Interviewer: How does a nanobody grip a site that mixes acidic and basic side chains with greasy patches? The target is an NTF2-related export protein-like sequence from Teleopsis dalmanni.

Target: MDPALKEQMSHQIADSFTKSYYGAMDKSREKVIDFYMDGFMIDWNEEYFRERETAQDFLLHKTPESEHEITSIMPVVKTTEKVKGITSMSVNAMGNVHYKGLGVKVFYQDFHLVKMGNDWKIYSTILRD

Starting nanobody: QVQLVESGGGLVQAEGSLRLSCLVSGDTIEYRAVGWYRQAPGKQREFVARIRLTGIIEYADSVRGRFTISKDNSKKTLYLQMGSLQPEDTAVYYCRLRGFDAYWGQGTQVTVSS

The two are predicted to dock like this:
């Protein structure tokens, strides 16, 4: 594949993913866990989640309502040429998040995404806000 | 700007007690992992106690049962109640808050005499 085309596609994938993810975080919090593949890891300000039930509970009940404004997206497409030819990419998102009752915070979030069929799922993520 | 200011340190006799406070400004301590670390002369800074953002409390083995961490979200203040103090507890005590960055206070000296 042409390197320039590959980079353009990576930006399109990253843009679509982050809009969907933060849209869910802000408006459909109960659906956010569906972005995660089995075996995921969440690092949320040095709090770690690896189990779906506890991560779902955390996202629904232990984080405030939010409105995200993404100001920068930086994708890197990685092809993990291993036994199964797994396709992965890293996406870094930065911006501002308005939490109900807490005000506006600067945030960054790194995603390690794995392609699973036609979907991109989160293998791991690191959030700092 | 996020700032952490420790207080309550001082000189105390062995088996004595002290209560440290850490006032946070420029951020909340609700929904934040907060904790205490200490550094003795010539040693690396070491973990003492923390409150996870989930509310779970953790202690280093060396202080478990003697120290109690707590916080008051409305006063933006983190506390460390230290009992049964021993000379090996002598150190500069630092509070830490994990948000966008890891933020540290300036430290407060605790000296335990025998």

Designer: It has to pair charges and cover nonpolar surface at once. All structures and binding effects here are inferred by computation, not observed. Numbering runs sequentially along each chain, without an antibody scheme. Each round changes the best nanobody so far, the template.

Interviewer: In CDR1, Tyr31 lies against target Lys62, Pro64 and Leu102. In CDR3, Arg98 contacts target Asn45 and Arg128 and pairs with Glu46. Do tyrosine 31 to phenylalanine and arginine 98 to serine raise, lower or preserve binding?

Designer: They lower predicted binding sharply, leaving no reliable pose. Serine may be too short to cover Asn45 and Glu46, but the changes aren't separated here.

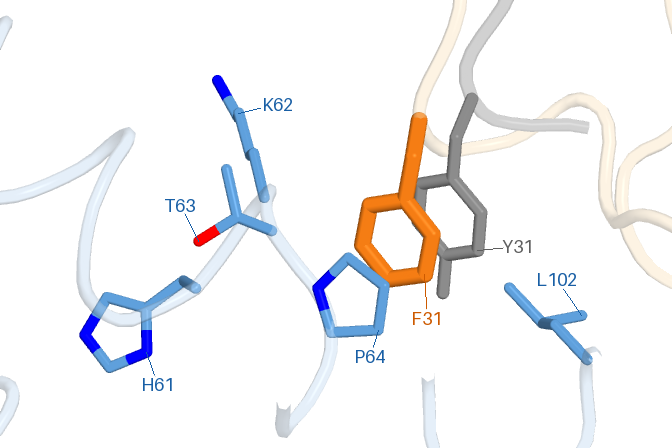
Tyrosine 31 to phenylalanine near target Lys62, Pro64 and Leu102, with the old side chain gray, the new orange and target residues blue. In every panel, a dashed line is a polar contact in that particular model; the text goes by what most predictions agree on, which may be fewer bonds.

Interviewer: Arg52 in CDR2 forms a salt bridge with target Glu47. Would arginine 52 to serine give me a better binder?

Designer: No, a far worse one is predicted, with no dependable placement. Serine probably cannot reach Glu47.

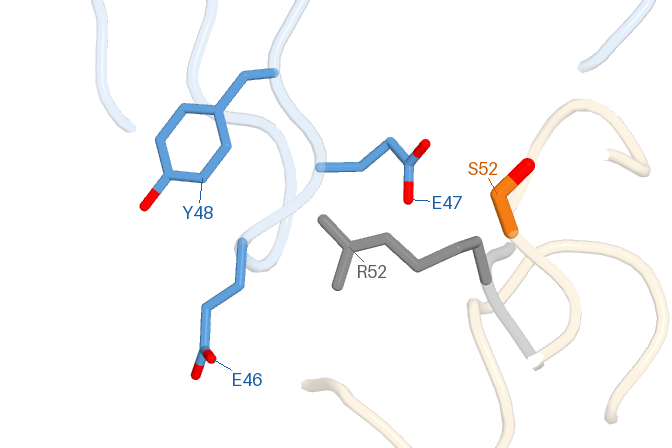
Arginine 52 to serine near target Glu46, Glu47 and Tyr48.

Interviewer: Ala33 in CDR1 grazes target Asn45, and Leu53 in CDR2 rests on target Glu47 and Phe58. Weaker or stronger with alanine 33 to lysine and leucine 53 to isoleucine?

Designer: Much stronger in the prediction, and both enter the template. Lys33 makes a salt bridge to Glu46 and a hydrogen bond to its backbone. Ile53 keeps leucine's contacts and adds a backbone hydrogen bond to Glu47, while binder Tyr31 gains target Thr63. Satisfying this acidic stretch plausibly helps, though neither change can claim sole credit.

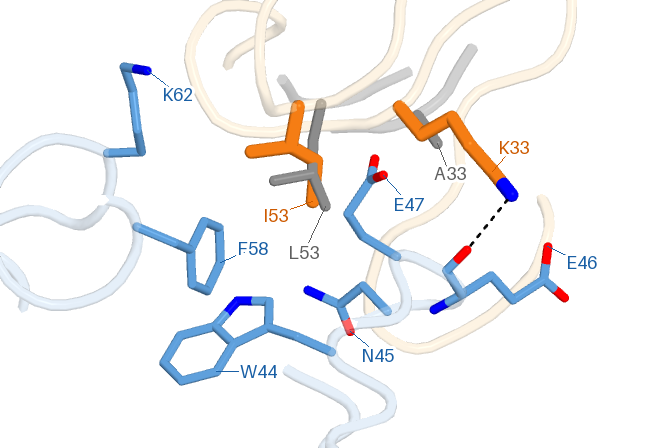
Alanine 33 to lysine and leucine 53 to isoleucine near target Glu46, Glu47 and Phe58.

Interviewer: Binder Asp27 in CDR1 pairs with target Lys105, and Arg98 still pairs with target Glu46. What follows from aspartate 27 to tyrosine and arginine 98 to tyrosine?

Designer: Predicted binding becomes far weaker, and no convincing pose emerges. Removing two charge pairs together is a likely cause.

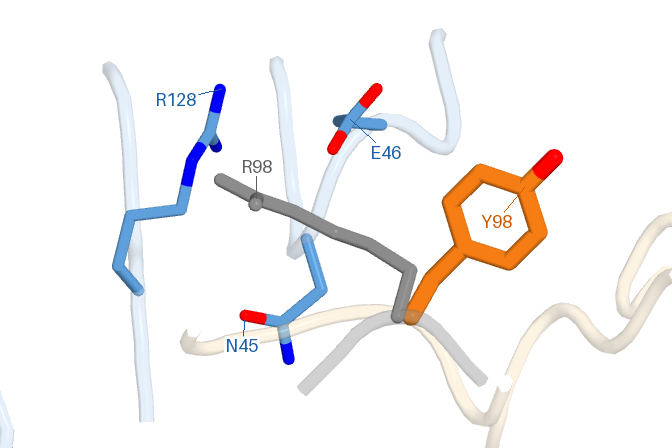
Arginine 98 to tyrosine near target Asn45, Glu46 and Arg128.

Interviewer: Tyr31 now covers target Lys62, Thr63 and Pro64. Does tyrosine 31 to phenylalanine alone raise, lower or preserve binding?

Designer: It roughly preserves predicted binding, so tyrosine stays. Phenylalanine covers the same loop plus target Leu102. The hydroxyl seems dispensable, which casts suspicion on Ser98 in the first round.

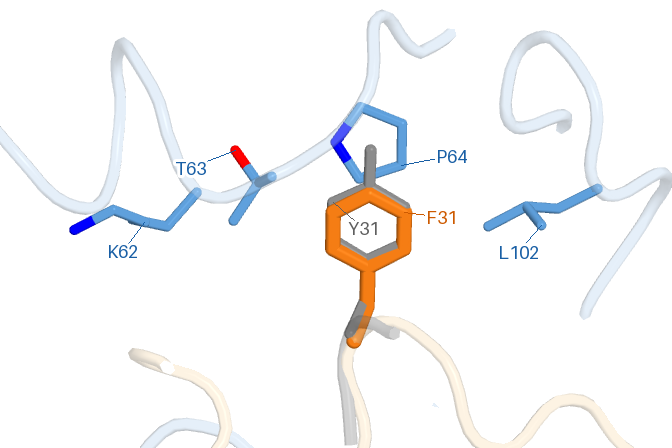
Tyrosine 31 to phenylalanine near target Lys62, Thr63, Pro64 and Leu102.

Interviewer: Lys33 holds target Glu46, while Gly99 in CDR3 skims target Asn45, Arg128 and Asp129. Would lysine 33 to tyrosine with glycine 99 to serine make a better binder?

Designer: No, a worse one is expected. Tyr33 only brushes target residues 45 to 47, and Ser99 stays as marginal as glycine. Losing lysine's bonds to Glu46 is the likelier cause.

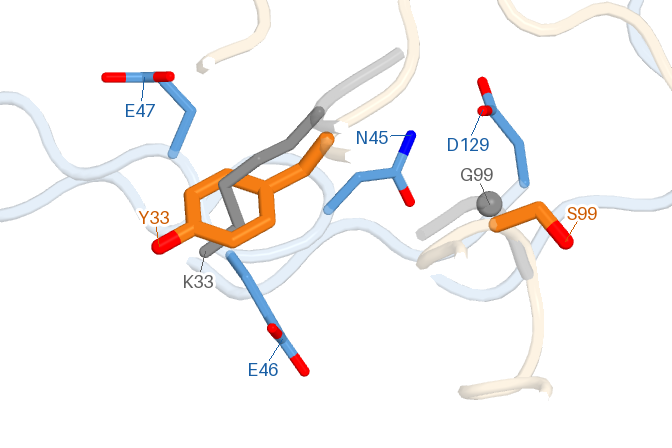
Lysine 33 to tyrosine and glycine 99 to serine near target Asn45, Glu46, Glu47 and Asp129.

Interviewer: The binder's Thr54, in CDR2, sits against target Phe49. Weaker or stronger with threonine 54 to phenylalanine?

Designer: Weaker, as modelled. The ring reaches target Phe58 and Lys62 as well, but binder Ile53 loses its backbone hydrogen bond to Glu47. The bulk may shift the loop, costing more than the extra contact repays.

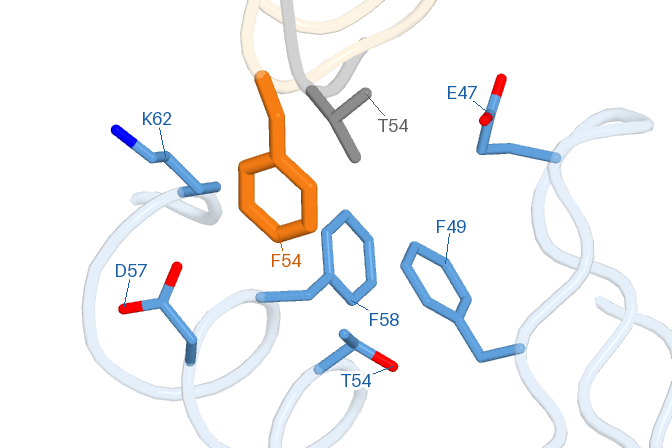
Threonine 54 to phenylalanine near target Glu47, Phe49, Phe58 and Lys62.

Interviewer: With Tyr31 on target residues 62 to 64 and Arg98 on target Asn45 and Glu46, what do tyrosine 31 to asparagine and arginine 98 to tyrosine do?

Designer: Computed binding becomes much weaker. Asn31 makes only glancing contacts, and Tyr98 touches Glu46 without a salt bridge. Binder Lys33 loses its own bridge, and binder Thr54 and Phe100 lose target Phe49 and Val106 respectively, suggesting widespread loosening.

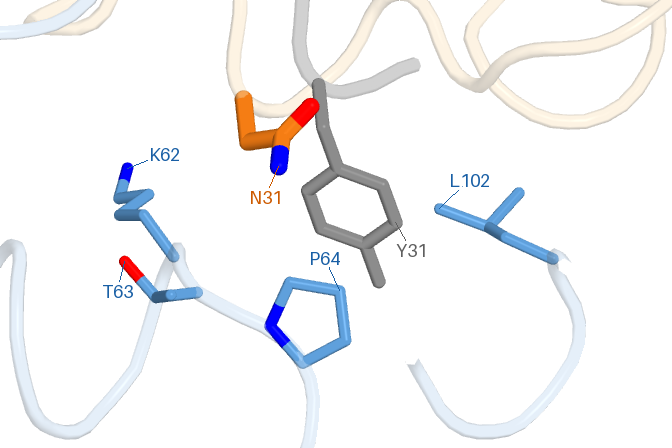
Tyrosine 31 to asparagine near target Lys62, Thr63, Pro64 and Leu102.

Interviewer: Ile53 contacts target Glu47 and Phe58, and Arg98 pairs with target Glu46 close to the like-charged Arg128. Do isoleucine 53 to methionine and arginine 98 to lysine raise, lower or preserve binding?

Designer: They raise predicted binding, and both join the template. Met53 keeps the backbone hydrogen bond and also reaches target Trp44. Lys98 still lies on Asn45 and Glu46, although neither it nor binder Lys33 now forms a salt bridge there. Flexible methionine may fit the aromatic patch better, but the changes come together.

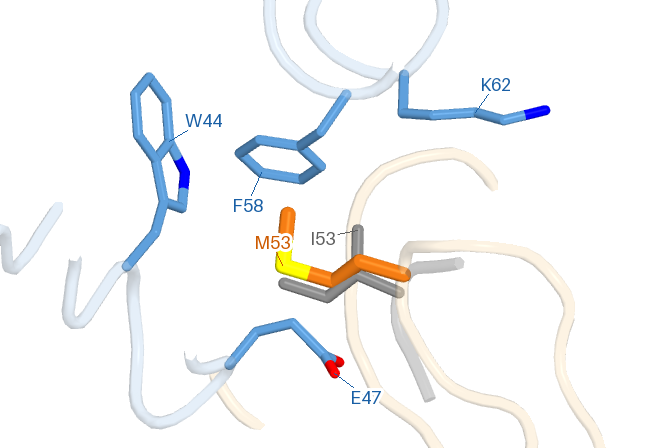
Isoleucine 53 to methionine near target Trp44, Glu47 and Phe58.

Interviewer: Tyr31 covers target residues 62 to 64 and Leu102. Phe100 in CDR3 spans target Val106, Phe107, Tyr108, Arg128 and Asp129. Would tyrosine 31 to methionine with phenylalanine 100 to valine be an improvement?

Designer: No, the predicted binder is far worse. Met31 lets go of Lys62 and Leu102, and Val100 keeps only Arg128 and Asp129. Binder Arg96 also loses its bridge to target Glu46. These broad surfaces probably favor rings, though the blame can't be divided.

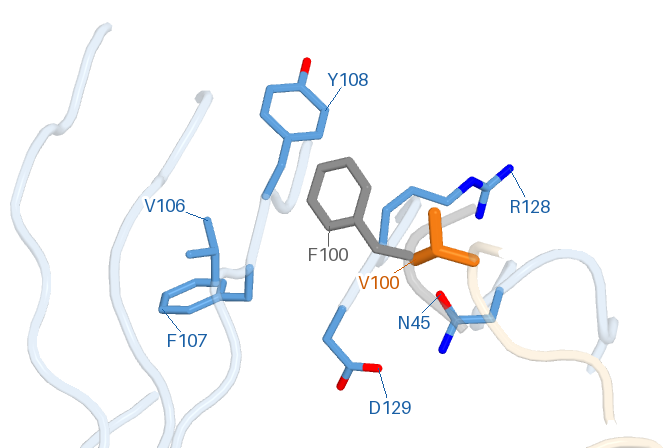
Phenylalanine 100 to valine near target Val106, Phe107, Tyr108, Arg128 and Asp129.

Interviewer: Lys98 lies along target Asn45 and Glu46. Weaker or stronger with just lysine 98 to tyrosine?

Designer: Far weaker, by prediction. Tyrosine keeps Glu46 but loses Asn45. Even with target Arg128 nearby, this position seems to want a long, positive side chain.

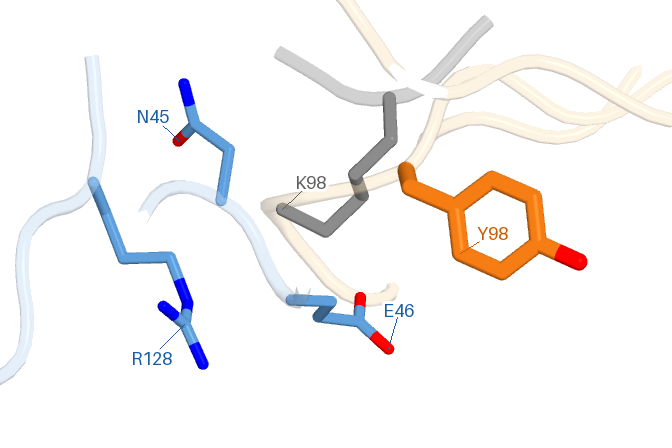
Lysine 98 to tyrosine near target Asn45, Glu46 and Arg128.

Interviewer: Arg52 leans on target Glu47 and forms a salt bridge with it. What is the consequence of arginine 52 to histidine?

Designer: Predicted binding becomes stronger, and the template takes histidine. It rests on Glu47 and hydrogen-bonds to it, while binder Lys33 settles against both Glu46 and Glu47. Given the serine result, reaching Glu47 with a polar group seems to matter more than a full charge.

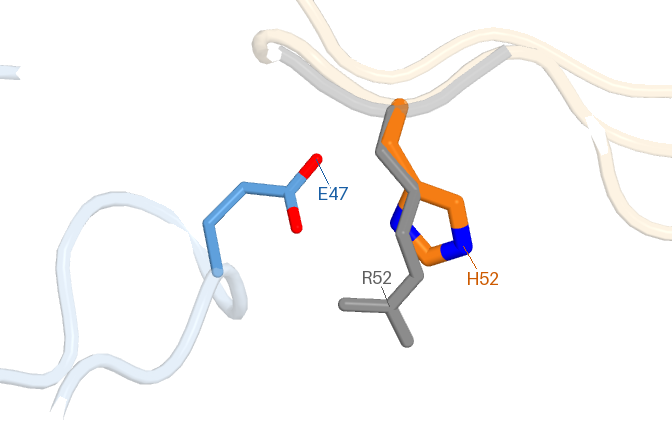
Arginine 52 to histidine beside target Glu47.

Interviewer: Asp27 still pairs with target Lys105. Does aspartate 27 to proline raise, lower or preserve binding?

Designer: It lowers predicted binding greatly, with no trustworthy pose. Proline removes the charge and restricts the backbone, and either could be responsible.

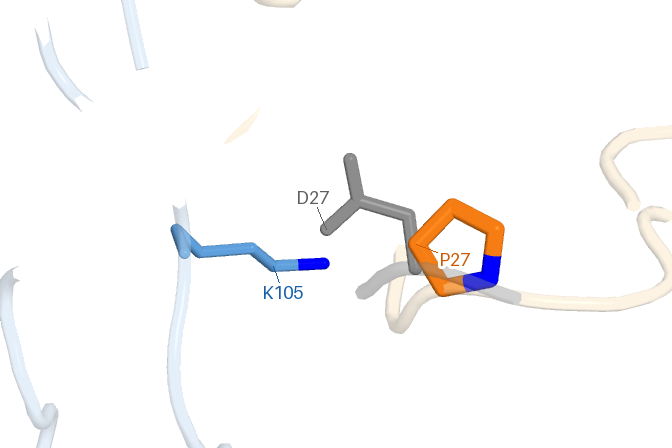
Aspartate 27 to proline beside target Lys105.

Interviewer: Met53 touches target Trp44, Glu47 and Phe58, and Lys98 touches target Asn45 and Glu46. Would going back, methionine 53 to leucine and lysine 98 to arginine, give a better binder?

Designer: No, a worse one is predicted. Arg98 restores the Glu46 salt bridge, but Leu53 misses Trp44 and binder Lys33 loses Glu47. The bridge apparently doesn't make up for the lost packing.

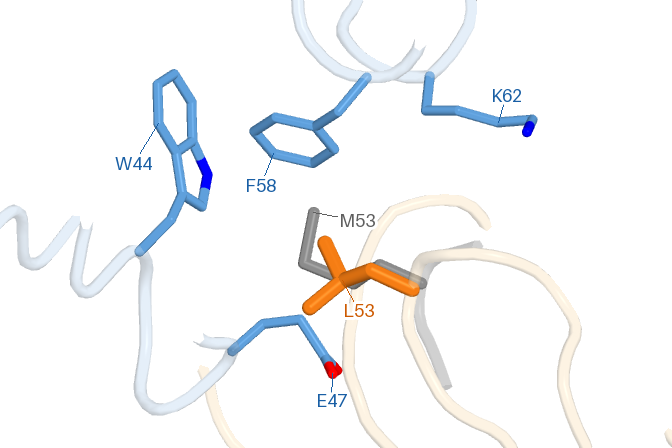
Methionine 53 to leucine near target Trp44, Glu47 and Phe58.

Interviewer: Tyr31 still covers the target loop around Pro64, and Phe100 the strand from Val106 to Tyr108. Weaker or stronger with tyrosine 31 to alanine and phenylalanine 100 to serine?

Designer: Much weaker, as computed. Both backbones make new hydrogen bonds, Ala31 to target Lys62 and Ser100 to target Asn45. But Ala31 leaves Pro64 and Leu102, and Ser100 abandons that strand. Polar gains seem a poor substitute for the rings.

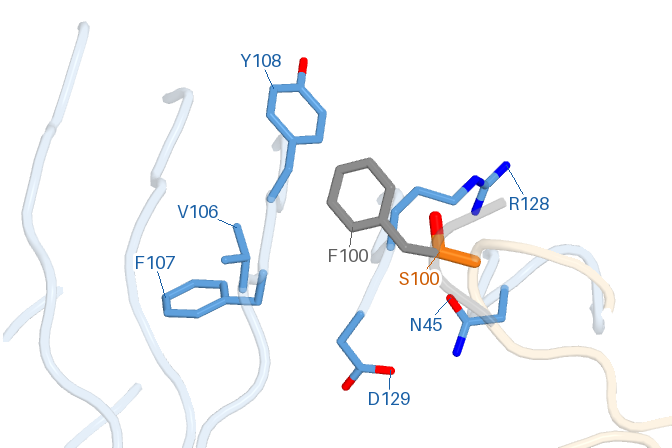
Phenylalanine 100 to serine near target Asn45, Val106, Phe107, Tyr108 and Asp129.

Interviewer: Gly99 only skims target Asn45, Arg128 and Asp129. What does glycine 99 to serine do alone?

Designer: Predicted binding is essentially unchanged, so glycine stays. Serine makes the same faint contacts, which supports blaming Tyr33 for the earlier paired result.

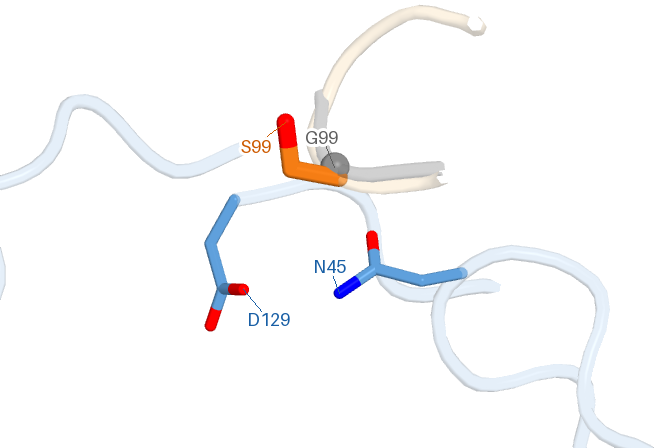
Glycine 99 to serine near target Asn45 and Asp129.

Interviewer: Which design is best overall?

Designer: The template carrying Lys33, His52, Met53 and Lys98. It is predicted to bind far better than the start, with a confidently modelled interface.

Final nanobody: QVQLVESGGGLVQAEGSLRLSCLVSGDTIEYRKVGWYRQAPGKQREFVARIHMTGIIEYADSVRGRFTISKDNSKKTLYLQMGSLQPEDTAVYYCRLKGFDAYWGQGTQVTVSS

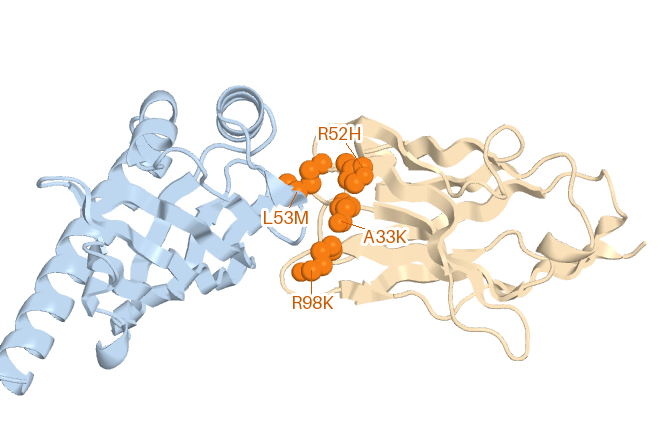
The whole final complex, with the target pale blue, the binder pale orange and side chains differing from the start as orange spheres.

Interviewer: What does this target want from a binder?

Designer: The predictions favor positive side chains around target Glu46, from binder Lys33, Arg96 and Lys98, and histidine at 52 to hydrogen-bond with target Glu47. They favor keeping binder Asp27 opposite target Lys105, and binder Arg32 remains paired with target Asp129.

For packing, they favor tyrosine or phenylalanine at 31 over the target's Pro64 loop, methionine at 53 against target Trp44 and Phe58, and phenylalanine at 100 across target residues 106 to 108. They disfavor proline at 27, serine at 52, phenylalanine at 54, tyrosine at 98 and probably 33, and giving up both rings at 31 and 100.